Nanobody recognition of a cyanobacterial response regulator homolog

The target was a complementary adaptation response regulator homolog from Cyanobacteriota, possibly a single domain of it: MEKQSCNPADLMDQATETRQPNACGHETRPRTILIIDDEEAIQMVIRFGLQMTASWTVLTADSGLTGVQIAQAEQPDAILLDYMMPKMDGMATLKALQSCSETNRIPVIFLTAKVQSLEEQLQTLGISGVITKPFNALDLSKQIAKILEWIE

The starting binder was a nanobody: EVQLVESGGGLVQPGGSLRLSCAASGRTMSDYAGGWYRQAPGKGRELVAGITSSGSLTGYADSVKGRFTISRDNAKNTLYLQMNSLRPEDTAVYYCAFHDADVNFGSSGDLAYWGQGTLVTVSS

In silico complex, binder last:
């Protein structure tokens, strides 16, 4: 289950609020996406694509451990998680995110070349979706929004 | 061998203008998206402006909207950044990049080509 919070308190923040001015289902607030991928070149291309097409804020982590720490601290709206990282694989990272009450509600989308087995296991794994490599970074914001049912 | 050479940086007074150019050689970049990035001392590298390969879509950091204009000339294999109404906070090393937006596992590792950077200093 994925959802963006549409809390009236978030909408009605009366101070000159720079966060959560956000109407339910309205675009007006920027999204924050955490990318957990150990390849800097992929991180930079994803950042370029998401910022270019959607003006989303992108956080990056080069390991599962760092990714969990950033997810806890920054509370991103979604996590793109590389399935195959050398030191801590995506499954271990997913389980760490799911075991923590601060991060277990953040939707996770896997990035992977291995499309068939993961798409068949979405419900069992508790992930929101899979984005396959290769992908076009300029289409990525639309793919994420579609998977997460964001109105953009 | 791909080379990107930035030019047009320098010292300018607040309110002034500069035009940065990025000439690419060794590969035709018409299928690549273009980007200008900057890095101020002690800061991370940030995307300032981006442009699609065709030039049909541009995007800007909020801090530069209305002041900076990205453009490209694919026949000259060149990316431009027109910077107007410059402010001291625009002081940074500016880098051009061309991005292969197709992320491809196991193929070429060349997802981006980067220039060496050109310094822009805005100071009285």
């Amino acid at each position: 289950m994925e959802k963006q919070s549409c809390n009236p308190a978030d909408l009605m923040d009366q101070a000159t609020e720079t966060r959560q001015p956000n109407a339910c289902g309205h675009e007006t607030r920027p999204r924050t996406i955490l990318i957990i991928d150990d390849e800097e070149a992929i991180q930079m291309v994803i950042r370029f694509g998401l910022q270019m097409t959607a003006s989303w804020t992108v956080l990056t982590a080069d390991s599962g451990l760092t990714g969990v720490q950033i997810a806890q601290a920054e509370q991103p709206d979604a996590i793109l998680l590389d399935y195959m990282m050398p030191k801590m694989d995506g499954m271990a990272t997913l389980k760490a995110l799911q075991s923590c009450s601060e991060t277990n509600r953040i939707p996770v989308i896997f990035l992977t070349a291995k499309v068939q087995s993961l798409e068949e296991q979405l419900q069992t794994l508790g992930i929101s979706g899979v984005i396959t490599k290769p992908f076009n970074a300029l289409d990525l914001s639309k793919q994420i929004a579609k998977i997460l049912e964001w109105i953009e | 061998e791909v080379q990107l050479v930035e030019s047009g940086g320098g010292l300018v007074q607040p309110g002034g203008s500069l035009r940065l150019s990025c000439a690419a050689s060794g590969r035709t970049m018409s299928d690549y998206a273009g980007g200008w990035y900057r890095q101020a001392p002690g800061k991370g590298r940030e995307l300032v402006a981006g442009i699609t390969s065709s030039g049909s879509l541009t995007g800007y950091a909020d801090s530069v909207k209305g002041r900076f204009t990205i453009s490209r000339d694919n026949a000259k294999n060149t990316l431009y950044l027109q910077m107007n109404s410059l402010r001291p906070e625009d002081t940074a090393v500016y880098y051009c990049a061309f991005h292969d937006a197709d992320v491809n596992f196991g193929s070429s590792g060349d997802l981006a080509y980067w220039g060496q950077g050109t310094l822009v200093t805005v100071s009285s």

Both chains are numbered sequentially, without an antibody numbering scheme. All structures and outcomes were computational predictions, not measurements.

The site comprised a largely hydrophobic helical face (target A41, I42, M44, V45, F48, Q51 and M52), target residues K133 to L138, and nearby target A113. The binder's CDR3 spanned these regions, while its A33 and framework residues Y37, L47 and W114 lay against the helix. Each mutant was compared with the reference, the best design up to that point.

1. G50A+L57M+F105H changed two CDR2 residues and one in CDR3. Binder G50 had grazed target F48 and M52, L57 had grazed target M52, and F105 had rested on target A113 and K133. After these changes, the binder was predicted to bind far more loosely. No reliable pose emerged, and no single change could be blamed.

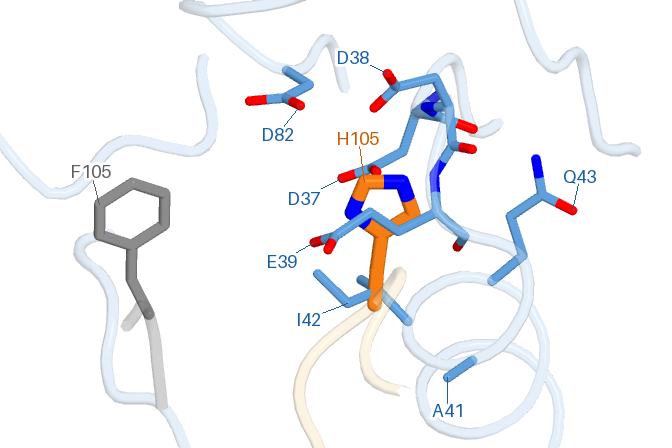
F105H overlaid on the reference pose near target D38, A41 and I42, with the old side chain gray, the new one orange and target residues blue. Dashes in these pictures mark polar contacts in a single prediction; the text counts only contacts that most of the models share.

2. V103S replaced a CDR3 valine that lay against target I42 and F135 and shared a backbone hydrogen bond with F135. The modelled complex seemed more loosely bound. Its geometry was uncertain, but a small polar serine probably covered this hydrophobic patch poorly.

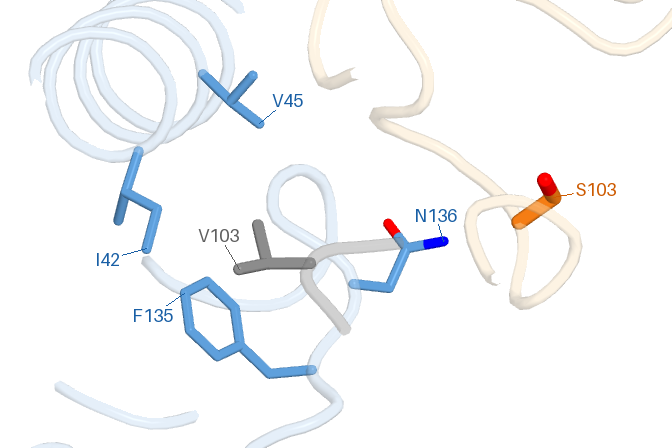
V103S overlaid on the reference pose, with target I42, V45 and F135.

3. G34A+T58Y+V103T altered the same valine, along with binder G34 and T58, which had brushed target F48 and M52 respectively. Predicted affinity fell sharply, and the binder could not be placed with confidence. Threonine keeps valine's shape but adds a hydroxyl, which may have been unwelcome, although either other change could have contributed.

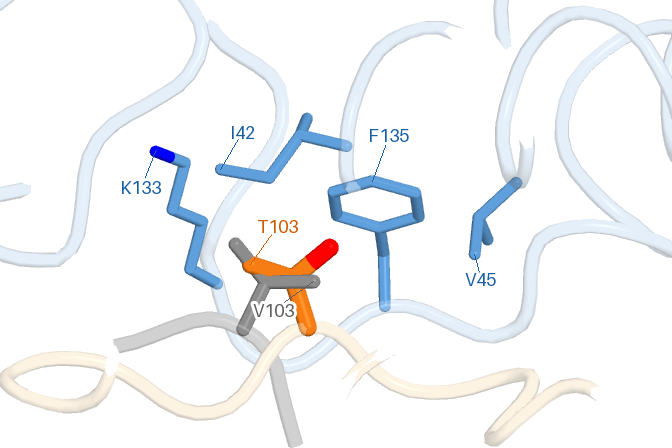
V103T with target I42, V45, K133 and F135.

4. A101S+V103I+N104W changed CDR3 along target residues 134 to 138. Besides V103, it replaced A101, which touched target L138 and made a backbone hydrogen bond to A137, and N104, which skimmed target P134. The computed result was a large loss against the reference, with no dependable pose. Polarity at 101 or bulk at 103 and 104 might have been responsible.

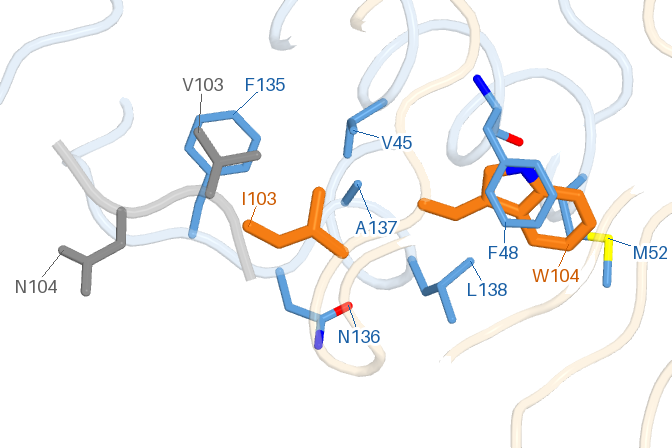
V103I+N104W overlaid on the reference pose, with target V45, F135, N136 and L138.

5. A101V enlarged the alanine beside target A137 and L138. The model put affinity far higher than before. Valine kept the backbone hydrogen bond and the L138 contact while adding packing against target F48 and A137. Its two extra methyl groups probably filled hydrophobic space that alanine had left open. This mutant became the reference.

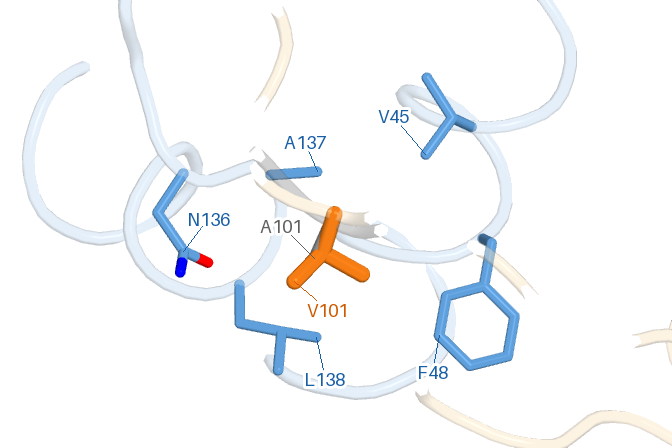
A101V with target V45, F48, A137 and L138.

6. D102N neutralized a CDR3 aspartate that was hydrogen-bonded to target N136. The binder was now expected to bind more tightly. Asparagine bonded to the same partner, so the contacts did not explain the gain, though a neutral amide may have cost less to desolvate. The change joined A101V in the reference.

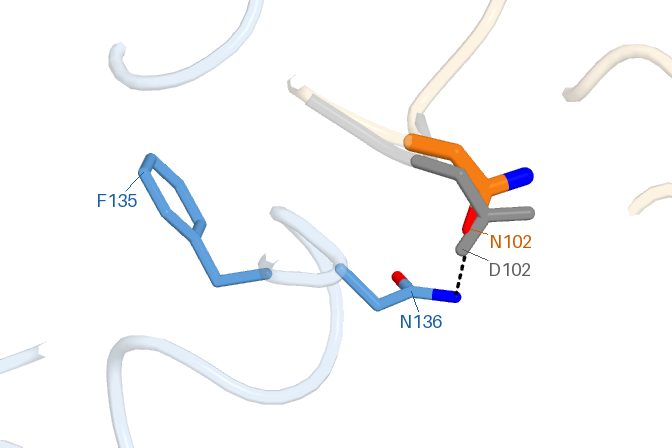
D102N with target F135 and N136.

7. G50F+T52N+A112L changed three marginal contacts: binder G50 near target F48 and M52, binder T52 near target M52 and L138, and binder A112 near target M44. The predicted complex seemed much more loosely bound. F50 did pack against target F48 and M52, and L112 against A41 and M44, while binder S108 reached target I42. However, V101 lost target V45 and V103 lost I42, suggesting that the added bulk unseated CDR3.

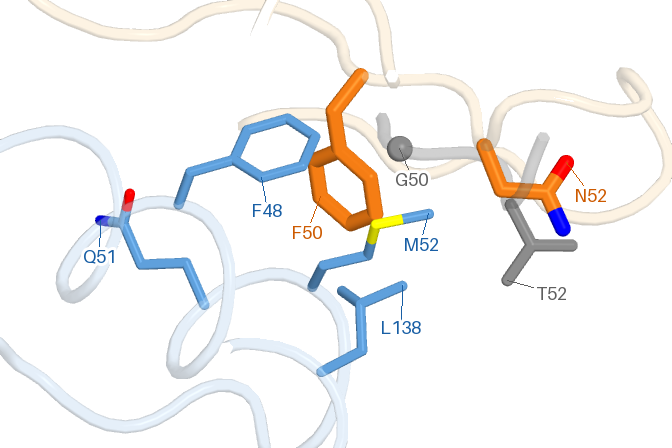
G50F+T52N with target F48, Q51, M52 and L138.

8. H99F replaced a CDR3 histidine that by now lay against target M44 and F48. Predicted affinity went down. Phenylalanine kept F48 but traded M44 for V45, which binder V101 ceased to contact. Binder Y37 packed on target M44 and hydrogen-bonded to its backbone, and L57 took over target M52 from L47. In this background, the rearrangement apparently cost more than it returned.

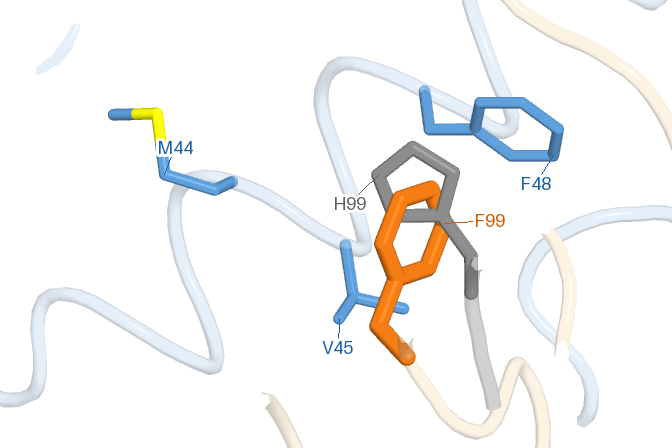
H99F with target M44, V45 and F48.

9. T28N+H99L+F105E changed that histidine, the F105 beside target A113 and K133, and binder T28, which had no steady target contact. Computed binding was about level with the reference, which was retained. L99 came with the same rearrangement as in mutant 8, E105 packed only on target A113, and N28 remained uninvolved. Opposing effects may have cancelled.

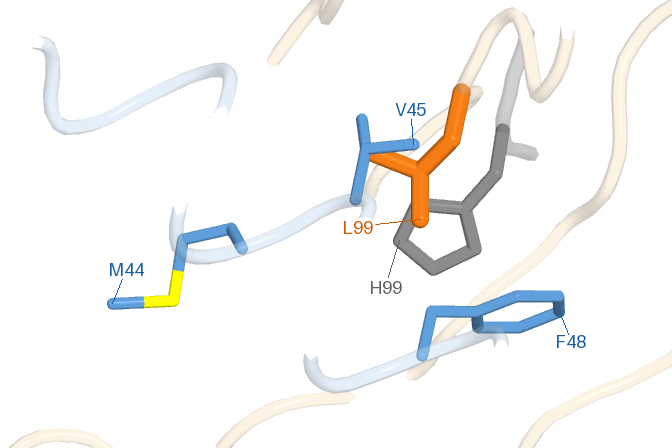
H99L with target M44, V45 and F48.

10. G59V added a side chain to a CDR2 glycine at the edge of target M52. The model suggested lower affinity than before. V59 and L57 both packed against that methionine, but binder L47 lost it. The new contacts may not have repaid this loss or the cost of accommodating a branched residue.

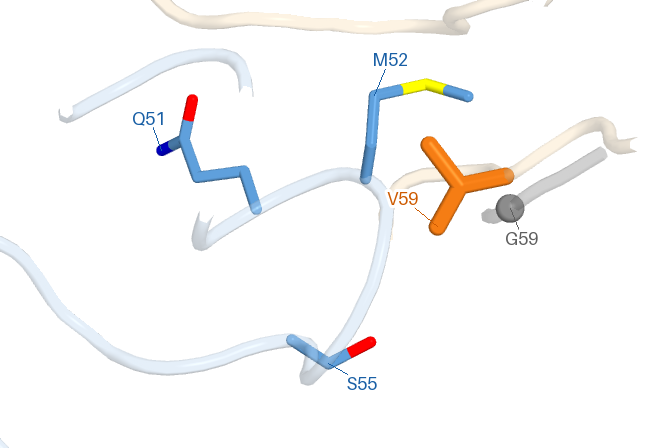
G59V with target Q51, M52 and S55.

11. G50Y replaced only the glycine that grazed target F48 and M52. After this change, the binder was predicted to bind far more weakly, and no trustworthy pose was found. All three mutants with a side chain at 50 had fared badly, which suggested little room there, although only tyrosine was tested alone.

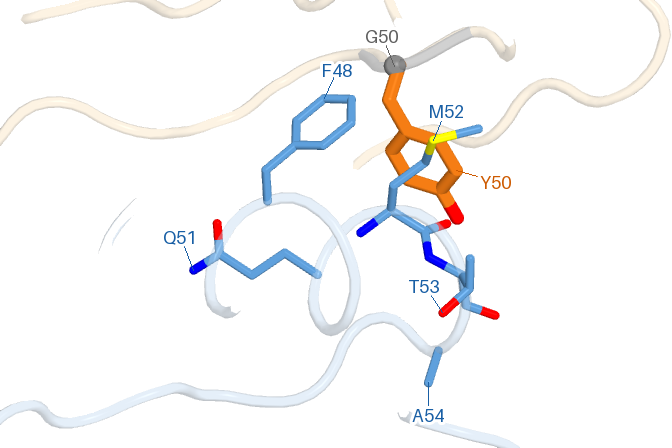
G50Y overlaid on the reference pose, with target F48, Q51 and M52.

12. T52S+H99F+F105E combined changes at binder T52 (near target M52 and L138), H99 (on target M44 and F48) and F105 (on target A113 and K133). The modelled complex seemed more tightly bound. All three positions kept their partners, while binder L57 gained target M52 and V101 packed against A137. Unlike in mutant 8, F99 stayed on M44, so its fit apparently depended on one or both companion changes. Glutamate might also have complemented the positive charge of target K133, but its effect was not isolated. All three changes entered the reference.

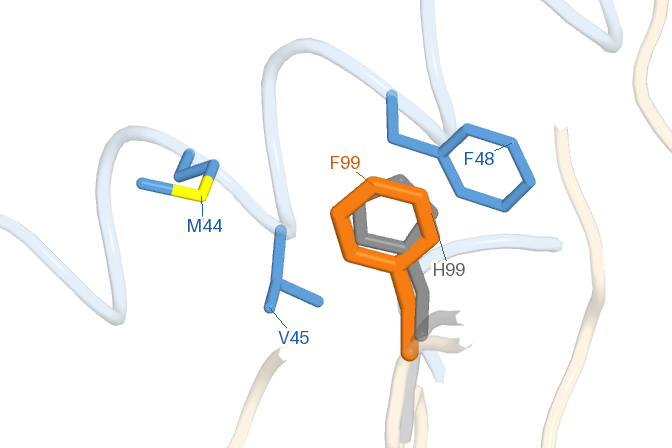
H99F with target M44, V45 and F48.

13. S52D placed a charge where binder S52 lightly touched target M52 and L138. Predicted affinity stayed about where it was. Aspartate remained just as peripheral, probably with enough solvent around it to tolerate the charge. Serine was kept.

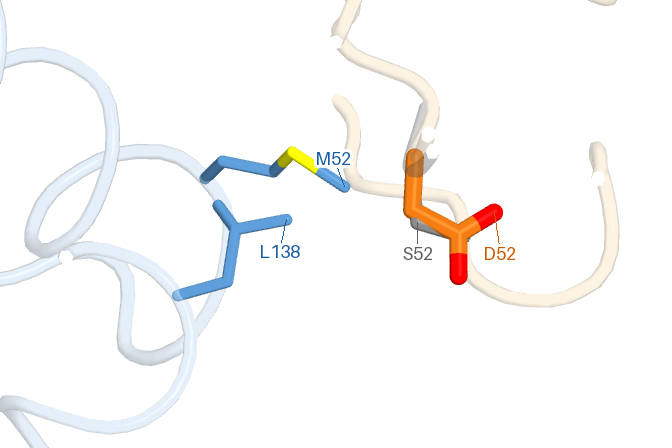
S52D with target M52 and L138.

14. F99L removed the binder's aromatic ring from target M44 and F48. The computed outcome was a loss relative to the reference. Leucine shifted to target V45 and F48, and binder Y37 again engaged M44, while V101 lost packing on target V45 and A137 and L47 lost M52. In this background, the ring seemed to preserve neighboring contacts better.

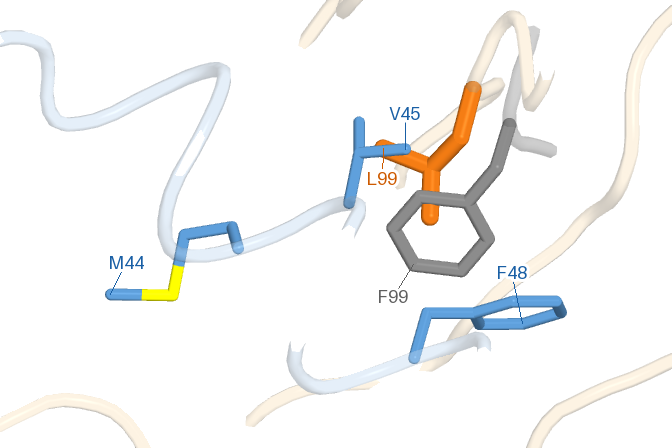
F99L with target M44, V45 and F48.

15. G35L+L57H+F99E changed binder G35, which grazed target F48, L57, which lay on target M52, and F99, which covered target M44 and F48. The model placed affinity far below the reference and gave no credible pose. Burying a carboxylate against the hydrophobic helix was one plausible cause, but crowding at 35 or polarity at 57 could not be excluded.

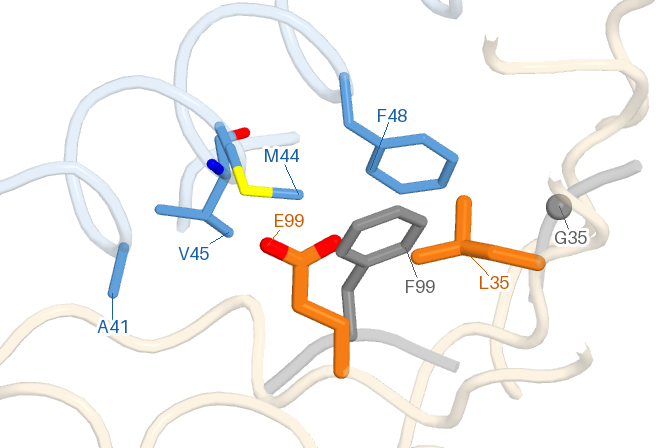
F99E+G35L with target A41, M44, V45 and F48.

The best design was mutant 12, carrying T52S+H99F+A101V+D102N+F105E. It had a confidently modelled interface and was predicted to bind far better than the starting nanobody: EVQLVESGGGLVQPGGSLRLSCAASGRTMSDYAGGWYRQAPGKGRELVAGISSSGSLTGYADSVKGRFTISRDNAKNTLYLQMNSLRPEDTAVYYCAFFDVNVNEGSSGDLAYWGQGTLVTVSS

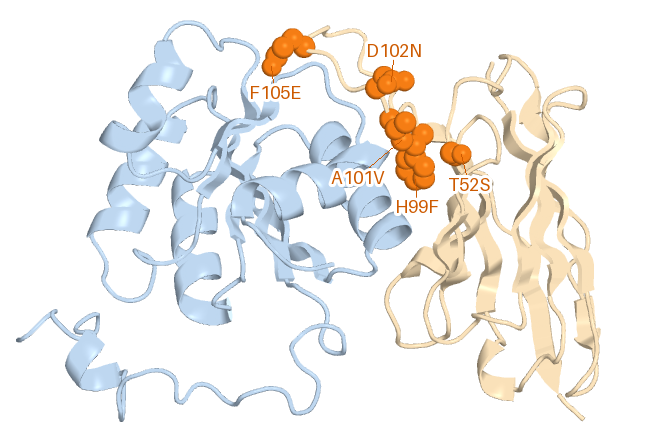
The final complex, with the target pale blue, the binder pale orange and side chains that differ from the start shown as orange spheres.

For this target, the predictions favored hydrophobic cover of the helix together with backbone hydrogen bonds to target F135 and A137. Binder valines at 101 and 103 supplied both, with V101 against target V45, F48, A137 and L138, and V103 against I42, V45 and F135. Binder A33, L47, L57, L111 and W114 completed the cover. At binder position 102, a neutral amide was preferred opposite target N136. Phenylalanine at 99 was favored only in the company of S52 and of E105, which lay beside target A113 and K133, while binder position 52 also tolerated aspartate. The predictions argued against a small polar residue at 103, bulk in place of binder G50 or G59, and new contacts made at the expense of the packing of the two CDR3 valines.